The starting design was a 75-residue minibinder that laid two helices against its target, a MarR-family DNA-binding transcriptional regulator from Rhodanobacteraceae.

Target sequence: MKHLSPTEASRIMFALLQKVRTSTGGGGQLSLAATATLFAAMKNPGELQFDLVKEVGGVTAAAISRQIDVLDGNTKTKAGESIPRLLQRNRANTSRVNNQIDLTPEGEAFAKEFAEYMNTLLERATR

Starting binder sequence: GREERERELKKFLEKQFRDAGEYSASLDSKDKAKDVILKAYEFVKYKLEEAGASEELFELLDENYDYYLNKVKNR

Computed backbone of the complex, before any changes:
Amino acid sequence: MKHLSPTEASRIMFALLQKVRTSTGGGGQLSLAATATLFAAMKNPGELQFDLVKEVGGVTAAAISRQIDVLDGNTKTKAGESIPRLLQRNRANTSRVNNQIDLTPEGEAFAKEFAEYMNTLLERATR
Amino acid sequence: GREERERELKKFLEKQFRDAGEYSASLDSKDKAKDVILKAYEFVKYKLEEAGASEELFELLDENYDYYLNKVKNR
Repeated sequence: MKHLSPTEASRIMFALLQKVRTSTGGGGQLSLAATATLFAAMKNPGELQFDLVKEVGGVTAAAISRQIDVLDGNTKTKAGESIPRLLQRNRANTSRVNNQIDLTPEGEAFAKEFAEYMNTLLERATR
Repeated sequence: GREERERELKKFLEKQFRDAGEYSASLDSKDKAKDVILKAYEFVKYKLEEAGASEELFELLDENYDYYLNKVKNR
């Protein structure tokens, strides 16, 4: 297994962060907190919100709710340049408020595009 | 020890509700604002149960819930 140098890892991470900024719209307005929440949800689609809060760590349930509201395109939110709706809430059987957090079709497309781009970067780095 | 754990759980509880109060105040929808407070309540309750917290902390939980819920209801 080939390991990346610190410089190679940094180049890949920089490119991936730029991909997130350009692919989520809003002139790169997606915060680090929202980005972390997005990827926490993407790695285990359908996960309960409280599990996301625990996984992100060091955050409150309200902070995660705020990030999910950004990512699910709440129609009552006054958004100038909209971020594509990447997540959606679904009611879980066990709690009205501990929602299941799923990807939207747009979120699934983003996840696929992100993975394809990452694979391209890794192939270039390991050639 | 137990006293240190109880102190940290109290700080955790207070931070959860402070942030929930701030976010709920920013929301136009009372229903969504109430849900924010309820989420904080259920998450803190879950963590207190997991930790085996004292009855005093569960009483503090109910007090914070009532306080913040009433703020949403009365705006």

All structures and binding effects described here were predicted by computation, and none was measured in an experiment.

On the binder's first helix, Lys15, Gln16 and Asp19 gathered around target Thr60, a loop residue, while Tyr23 reached the helix bearing target Ser65, Arg66 and Asp69. On the binder's second helix, Leu38, Lys39 and Glu42 surrounded target Val97. Further along, binder Phe43 rested against target Phe50, Val53, Lys54 and Ala61, and binder Tyr46 and Glu50 made polar contacts with that same lysine.

The first candidate carried Asp19→Phe/Glu50→Asp. Asp19 had hydrogen-bonded to target Thr60, and Glu50 had formed a salt bridge with target Lys54. Predicted affinity decreased sharply, and the binder could not be placed on the target with confidence. Phenylalanine cannot supply the hydrogen bond and aspartate may fall short of the lysine, so either substitution could have been responsible.

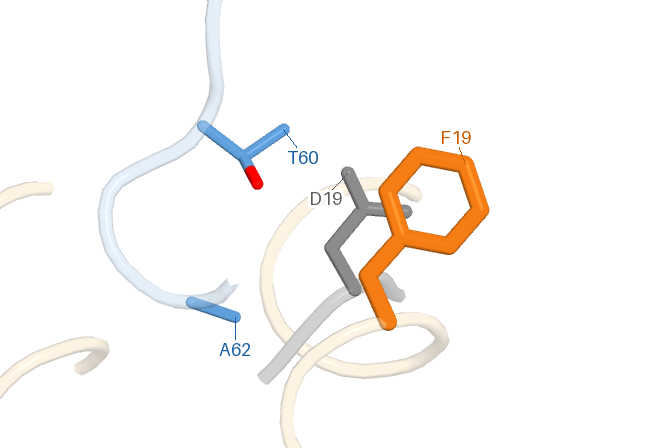
Asp19→Phe near target Thr60 and Ala62, with the old side chain in gray, the new one in orange and target residues in blue. These views use one predicted model apiece and draw its polar contacts as dashes; a bond that most other predictions lack is treated as absent in the text.

Tyr23→Asn/Lys39→Arg altered both helices. Tyr23 had lain against target Ser65 and Arg66 and hydrogen-bonded to Asp69. Binder Lys39 had touched target Val97 and hydrogen-bonded to Gln49, close to the like charge of Arg89. The pair came out far behind the starting design in the prediction. No reliable binding geometry emerged, perhaps because asparagine lacks the ring's reach, while arginine keeps a positive charge beside target Arg89.

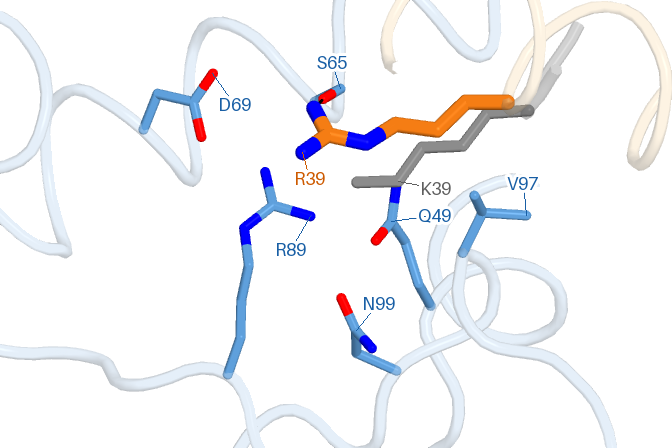
Lys39→Arg among target residues including Gln49, Arg89 and Val97.

Tyr23→Phe removed only the hydroxyl that had bonded to target Asp69. This candidate was expected to be a much weaker binder, and its placement was uncertain. Since the ring remained, the hydroxyl's hydrogen bond probably did much to anchor the first helix.

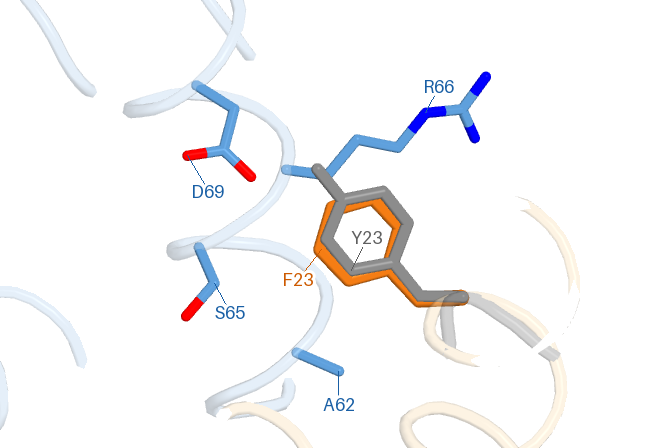
Tyr23→Phe, overlaid on the earlier design's pose, with target Ser65, Arg66 and Asp69.

In Ser29→Asp/Glu42→Asp, the serine was a loop residue with no lasting target contact, whereas the glutamate had leaned on target Phe50 and Val97. The substitutions were expected to hurt considerably, and no dependable complex was modelled. Shortening residue 42 by one methylene may have cost packing even though the charge was kept, but that substitution was not tested alone.

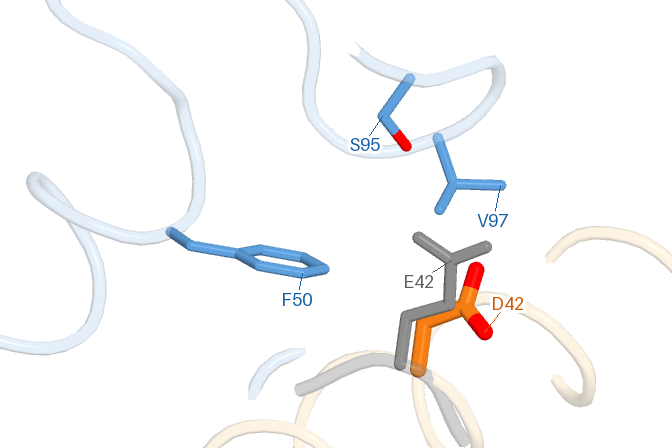
Glu42→Asp beside target Phe50, Ser95 and Val97.

Lys32→Leu/Leu38→Ala changed two second-helix residues, of which the lysine had grazed target Asn74 and the leucine had covered part of target Val97. In the prediction it scored far below the starting design, without settling into a clear position. Alanine plausibly left the valine's nonpolar surface less covered, although the new leucine may also have contributed.

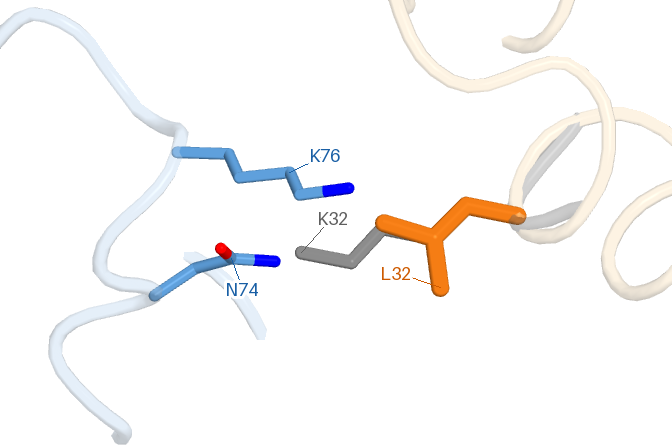
Lys32→Leu, overlaid on the earlier design's pose, near target Asn74 and Lys76.

Phe43→Trp enlarged the ring that sat against target Phe50, Val53, Lys54 and Ala61. Predicted affinity increased, and this candidate became the current lead. Tryptophan met the same residues, so the likely gain was fuller coverage of a largely nonpolar patch, to which the lysine can contribute its hydrocarbon stem.

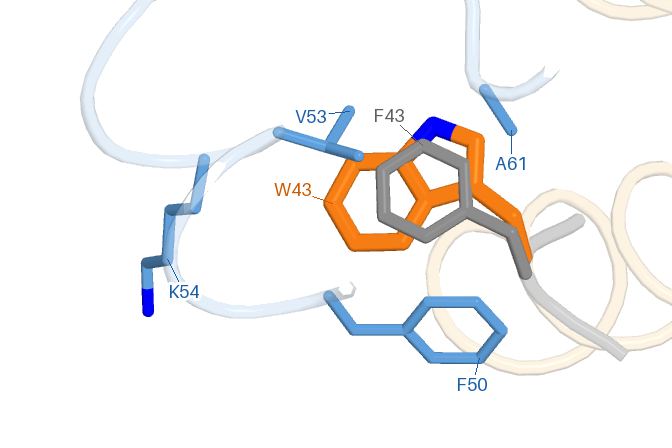
Phe43→Trp against target Phe50, Val53, Lys54 and Ala61.

Lys32→Arg/Trp43→Ile replaced that tryptophan along with the lysine that brushed target Asn74. The candidate fell far behind the current lead in the prediction and yielded no trustworthy pose. Isoleucine is hydrophobic but small and branched, and probably could not stand in for a broad, flat ring. The arginine's share of the loss remained unknown.

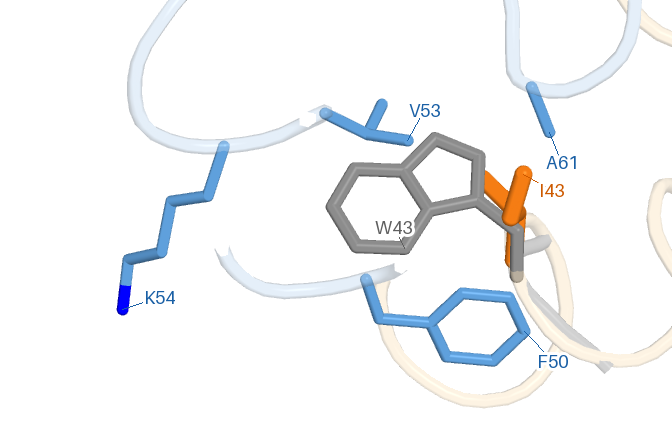
Trp43→Ile, overlaid on the earlier design's pose, with target Phe50, Val53, Lys54 and Ala61.

Tyr46→Arg changed a second-helix residue that, in the current lead, made only glancing contact with target Lys54. Predicted affinity dropped steeply, and the binding geometry became uncertain. So faint a contact does not explain the loss, though a new positive charge near the target lysine could have been repulsive.

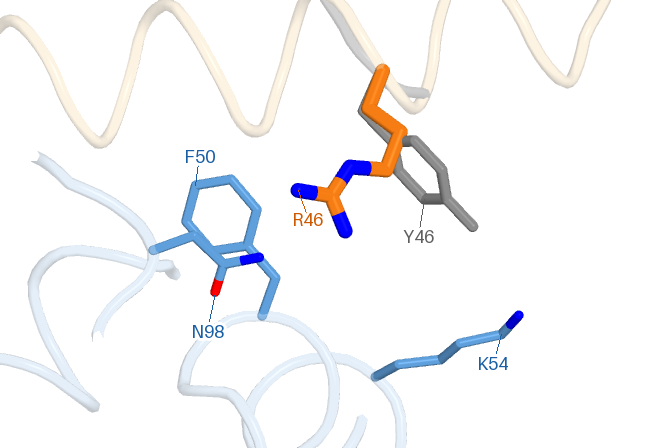
Tyr46→Arg, overlaid on the earlier design's pose, near target Phe50, Lys54 and Asn98.

Trp43→Phe/Tyr46→Gln returned the original ring to the patch around target Phe50 and replaced the tyrosine near target Lys54 with a neutral amide. A much weaker binder was predicted, with no well-defined placement. Giving up tryptophan presumably cost something, but the starting design had docked with phenylalanine. This suggested that the Tyr46 ring mattered in its own right, perhaps by supporting neighbouring side chains.

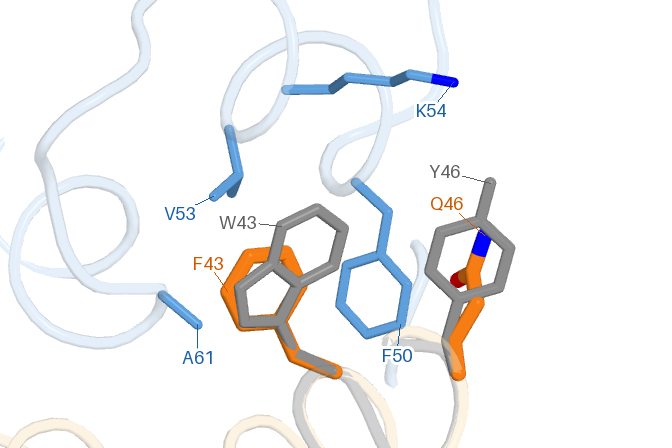
Trp43→Phe/Tyr46→Gln, overlaid on the earlier design's pose, with target Phe50, Val53, Lys54 and Ala61.

Gln16→Asn/Trp43→Phe paired the same reversion with a shorter amide on the first helix, where Gln16 had touched target Thr60 and hydrogen-bonded to the backbone of Ala61. Its computed binding scored far below that of the current lead. The pose was too uncertain to read, but a shorter reach to the target backbone may have compounded the effect of the smaller ring.

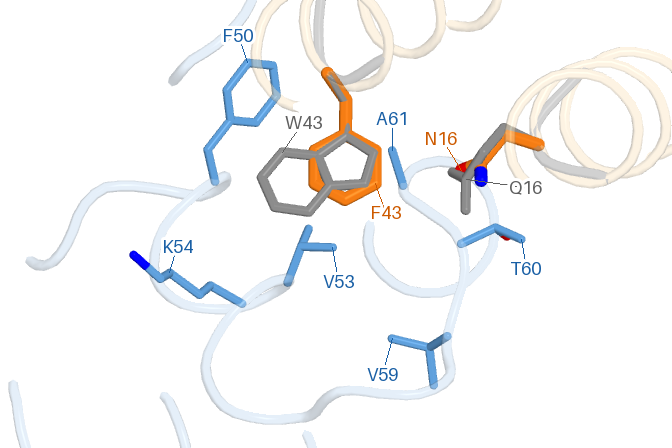
Gln16→Asn/Trp43→Phe, overlaid on the earlier design's pose, with target residues including Phe50, Thr60 and Ala61.

Ser29→Asp/Lys32→His changed the loop serine, which had no steady partner on the target, and the lysine that skimmed target Asn74. The pair came out ahead in the prediction and joined Trp43 in the current lead. His32 hydrogen-bonded to target Asp69, while Asp29 still made no lasting contact. Elsewhere, binder Lys39 gained a hydrogen bond to the backbone of target Val97, and binder Asp35 lost a salt bridge with target Arg96. The added bond to Asp69 was the likeliest benefit, although the two substitutions were not separated.

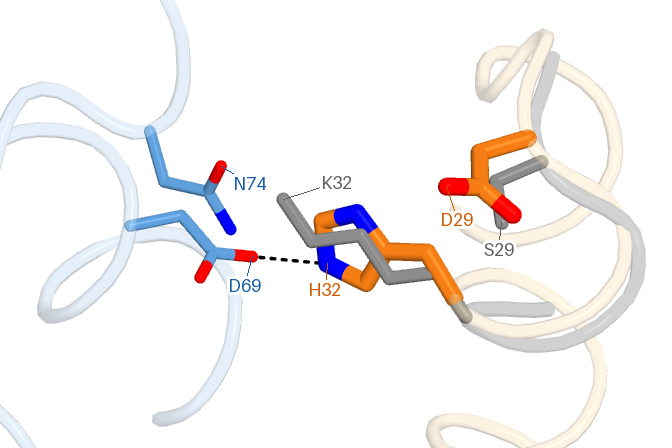
Ser29→Asp/Lys32→His with target Asp69 and Asn74.

Asp19→Glu/Tyr23→Phe lengthened the acid bonded to target Thr60 and removed the hydroxyl bonded to target Asp69. Together they were expected to hurt badly, and no convincing complex resulted. This agreed with the result for Tyr23→Phe alone and hinted that His32 could not replace the tyrosine's bond, though the longer acid may also have fitted poorly.

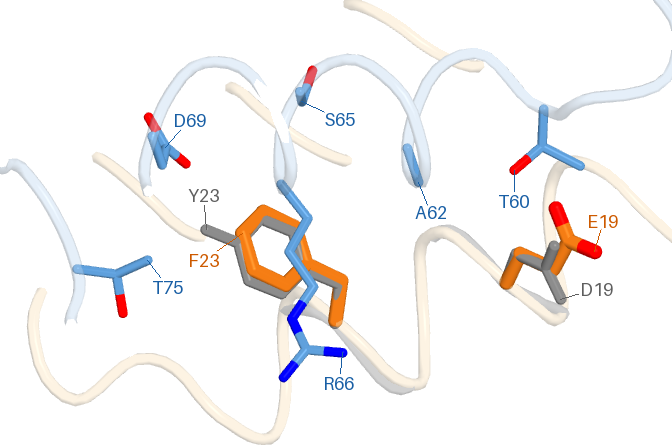
Asp19→Glu/Tyr23→Phe, overlaid on the earlier design's pose, with target residues including Thr60, Arg66 and Asp69.

Tyr23→Asn/Leu38→Tyr shrank the residue lying across target Ser65, Arg66 and Asp69 and enlarged the one touching target Val97. Predicted affinity decreased greatly, leaving the binder's position unresolved. Asparagine was again probably too short to do the tyrosine's work, and a bulky ring at position 38 may have crowded the target loop.

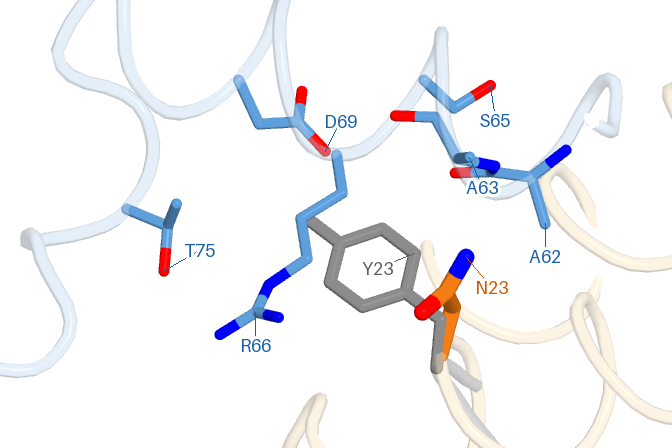
Tyr23→Asn, overlaid on the earlier design's pose, with target residues including Ser65, Arg66 and Asp69.

Lys39→Glu/Lys47→Glu reversed two charges on the second helix. In the current lead, Lys39 had rested against target Gln49 and Val97 and hydrogen-bonded to Asn99 and the Val97 backbone, while binder Lys47 had no consistent contact. This candidate was expected to be a stronger binder and became the current lead. Glu39 hydrogen-bonded to target Gln49 and Ser65 and still touched Val97. Binder Asp35 regained its salt bridge with target Arg96 and met Val97, and binder Glu42 gained a hydrogen bond to target Ser95. In exchange, binder Tyr23 lost its packing against target Ser65, and binder Tyr46 lost a hydrogen bond to target Lys54. Glu47 found no steady partner. Relief of repulsion near target Arg89 seemed the best explanation, but both acids could have favored this basic surface.

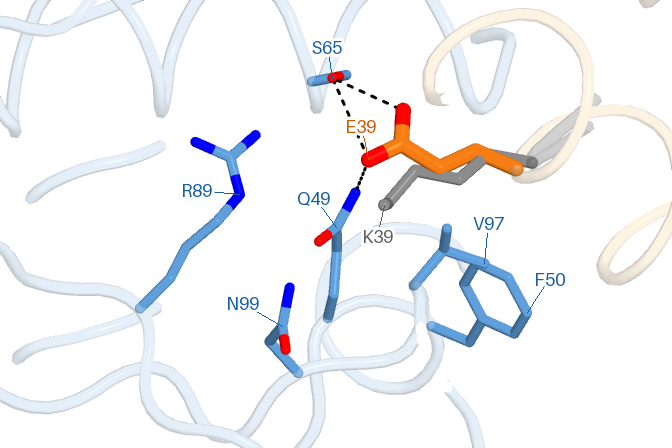
Lys39→Glu among target residues including Gln49, Ser65, Arg89 and Val97.

Gln16→Asn/Trp43→Phe was then applied to this lead, where Gln16 still met target Thr60 and Ala61, and Trp43 still covered the patch around target Phe50. Predicted affinity was essentially unchanged, and the current lead was kept. Both new residues preserved their predecessors' contacts, and binder Glu47 and Glu50 formed salt bridges with target Lys54, with Glu47 also packing against it. Those bridges, along with the substitutions adopted in the meantime, may have cushioned a pair that had earlier been very costly.

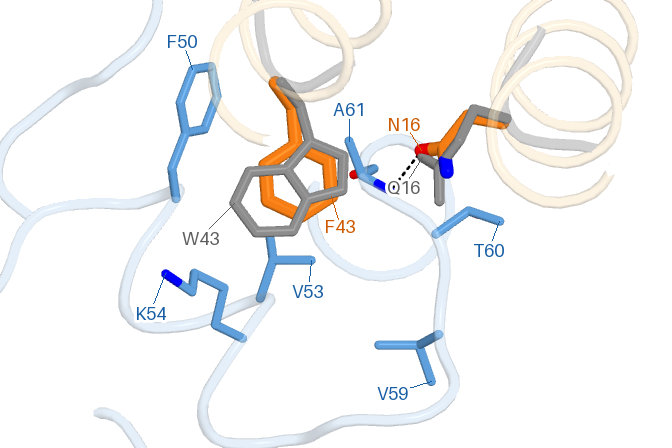
Gln16→Asn/Trp43→Phe with target residues including Phe50, Lys54, Thr60 and Ala61.

Tyr23→His/Glu39→Arg replaced the tyrosine that contacted target Arg66 and Asp69 and the glutamate that bonded to target Gln49 and Ser65. It came out far behind in the prediction. His23 nevertheless kept the bond to target Asp69 and lay against Ser65 and Arg66. Binder Arg39 touched target Phe50 and Val97 and hydrogen-bonded to Ser65 and the Val97 backbone, but it lost the Gln49 bond and brought positive charge close to Arg89. Repulsion probably outweighed these plentiful contacts, although histidine may also have been a poorer anchor than tyrosine.

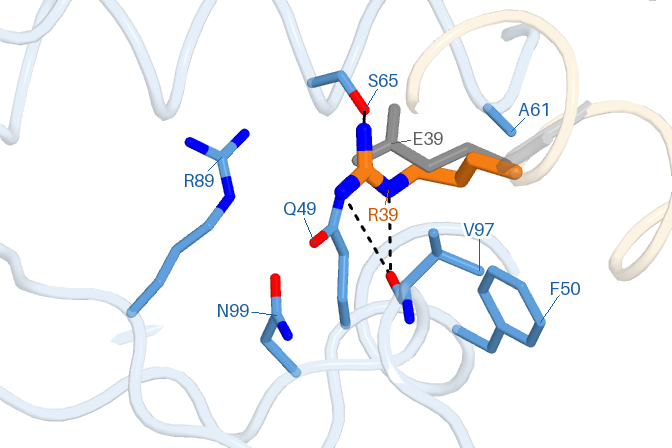
Glu39→Arg among target residues including Phe50, Ser65, Arg89 and Val97.

The best design overall carried Ser29→Asp/Lys32→His/Lys39→Glu/Phe43→Trp/Lys47→Glu. It was expected to be a much stronger binder than the starting design, and its interface was modelled with confidence.

Final binder sequence: GREERERELKKFLEKQFRDAGEYSASLDDKDHAKDVILEAYEWVKYELEEAGASEELFELLDENYDYYLNKVKNR

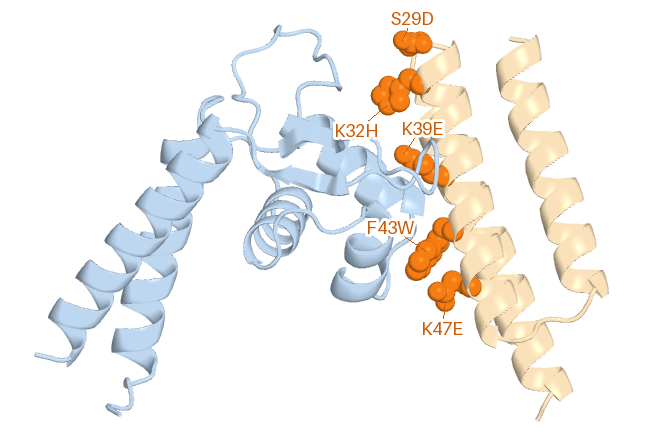
The whole final complex, with the target in pale blue, the binder in pale orange and side chains that differ from the start as orange spheres.

The predictions favored a large aromatic ring at binder position 43, over target Phe50, Val53, Lys54 and Ala61. Tryptophan there was the only gain traced to a single substitution, though phenylalanine sufficed in a later, more acidic design. They also favored Tyr23, hydroxyl included, and His32 as hydrogen-bond partners for target Asp69. Around target Arg89, Arg96 and Val97, the preferred binder face was acidic, with Asp35, Glu39 and Glu42 beside a nonpolar Leu38. Target Thr60 and Ala61 were held by binder Lys15, Asp19 and an amide at position 16, where glutamine was the safer choice.

The clearest things to avoid were removing the Tyr23 hydroxyl and replacing Tyr46, however slight its contact looked. On the weaker evidence of paired substitutions, the predictions also disfavored positive charge at binder position 39, isoleucine at 43, a shorter acid at 42, and departures from Asp19 or Leu38.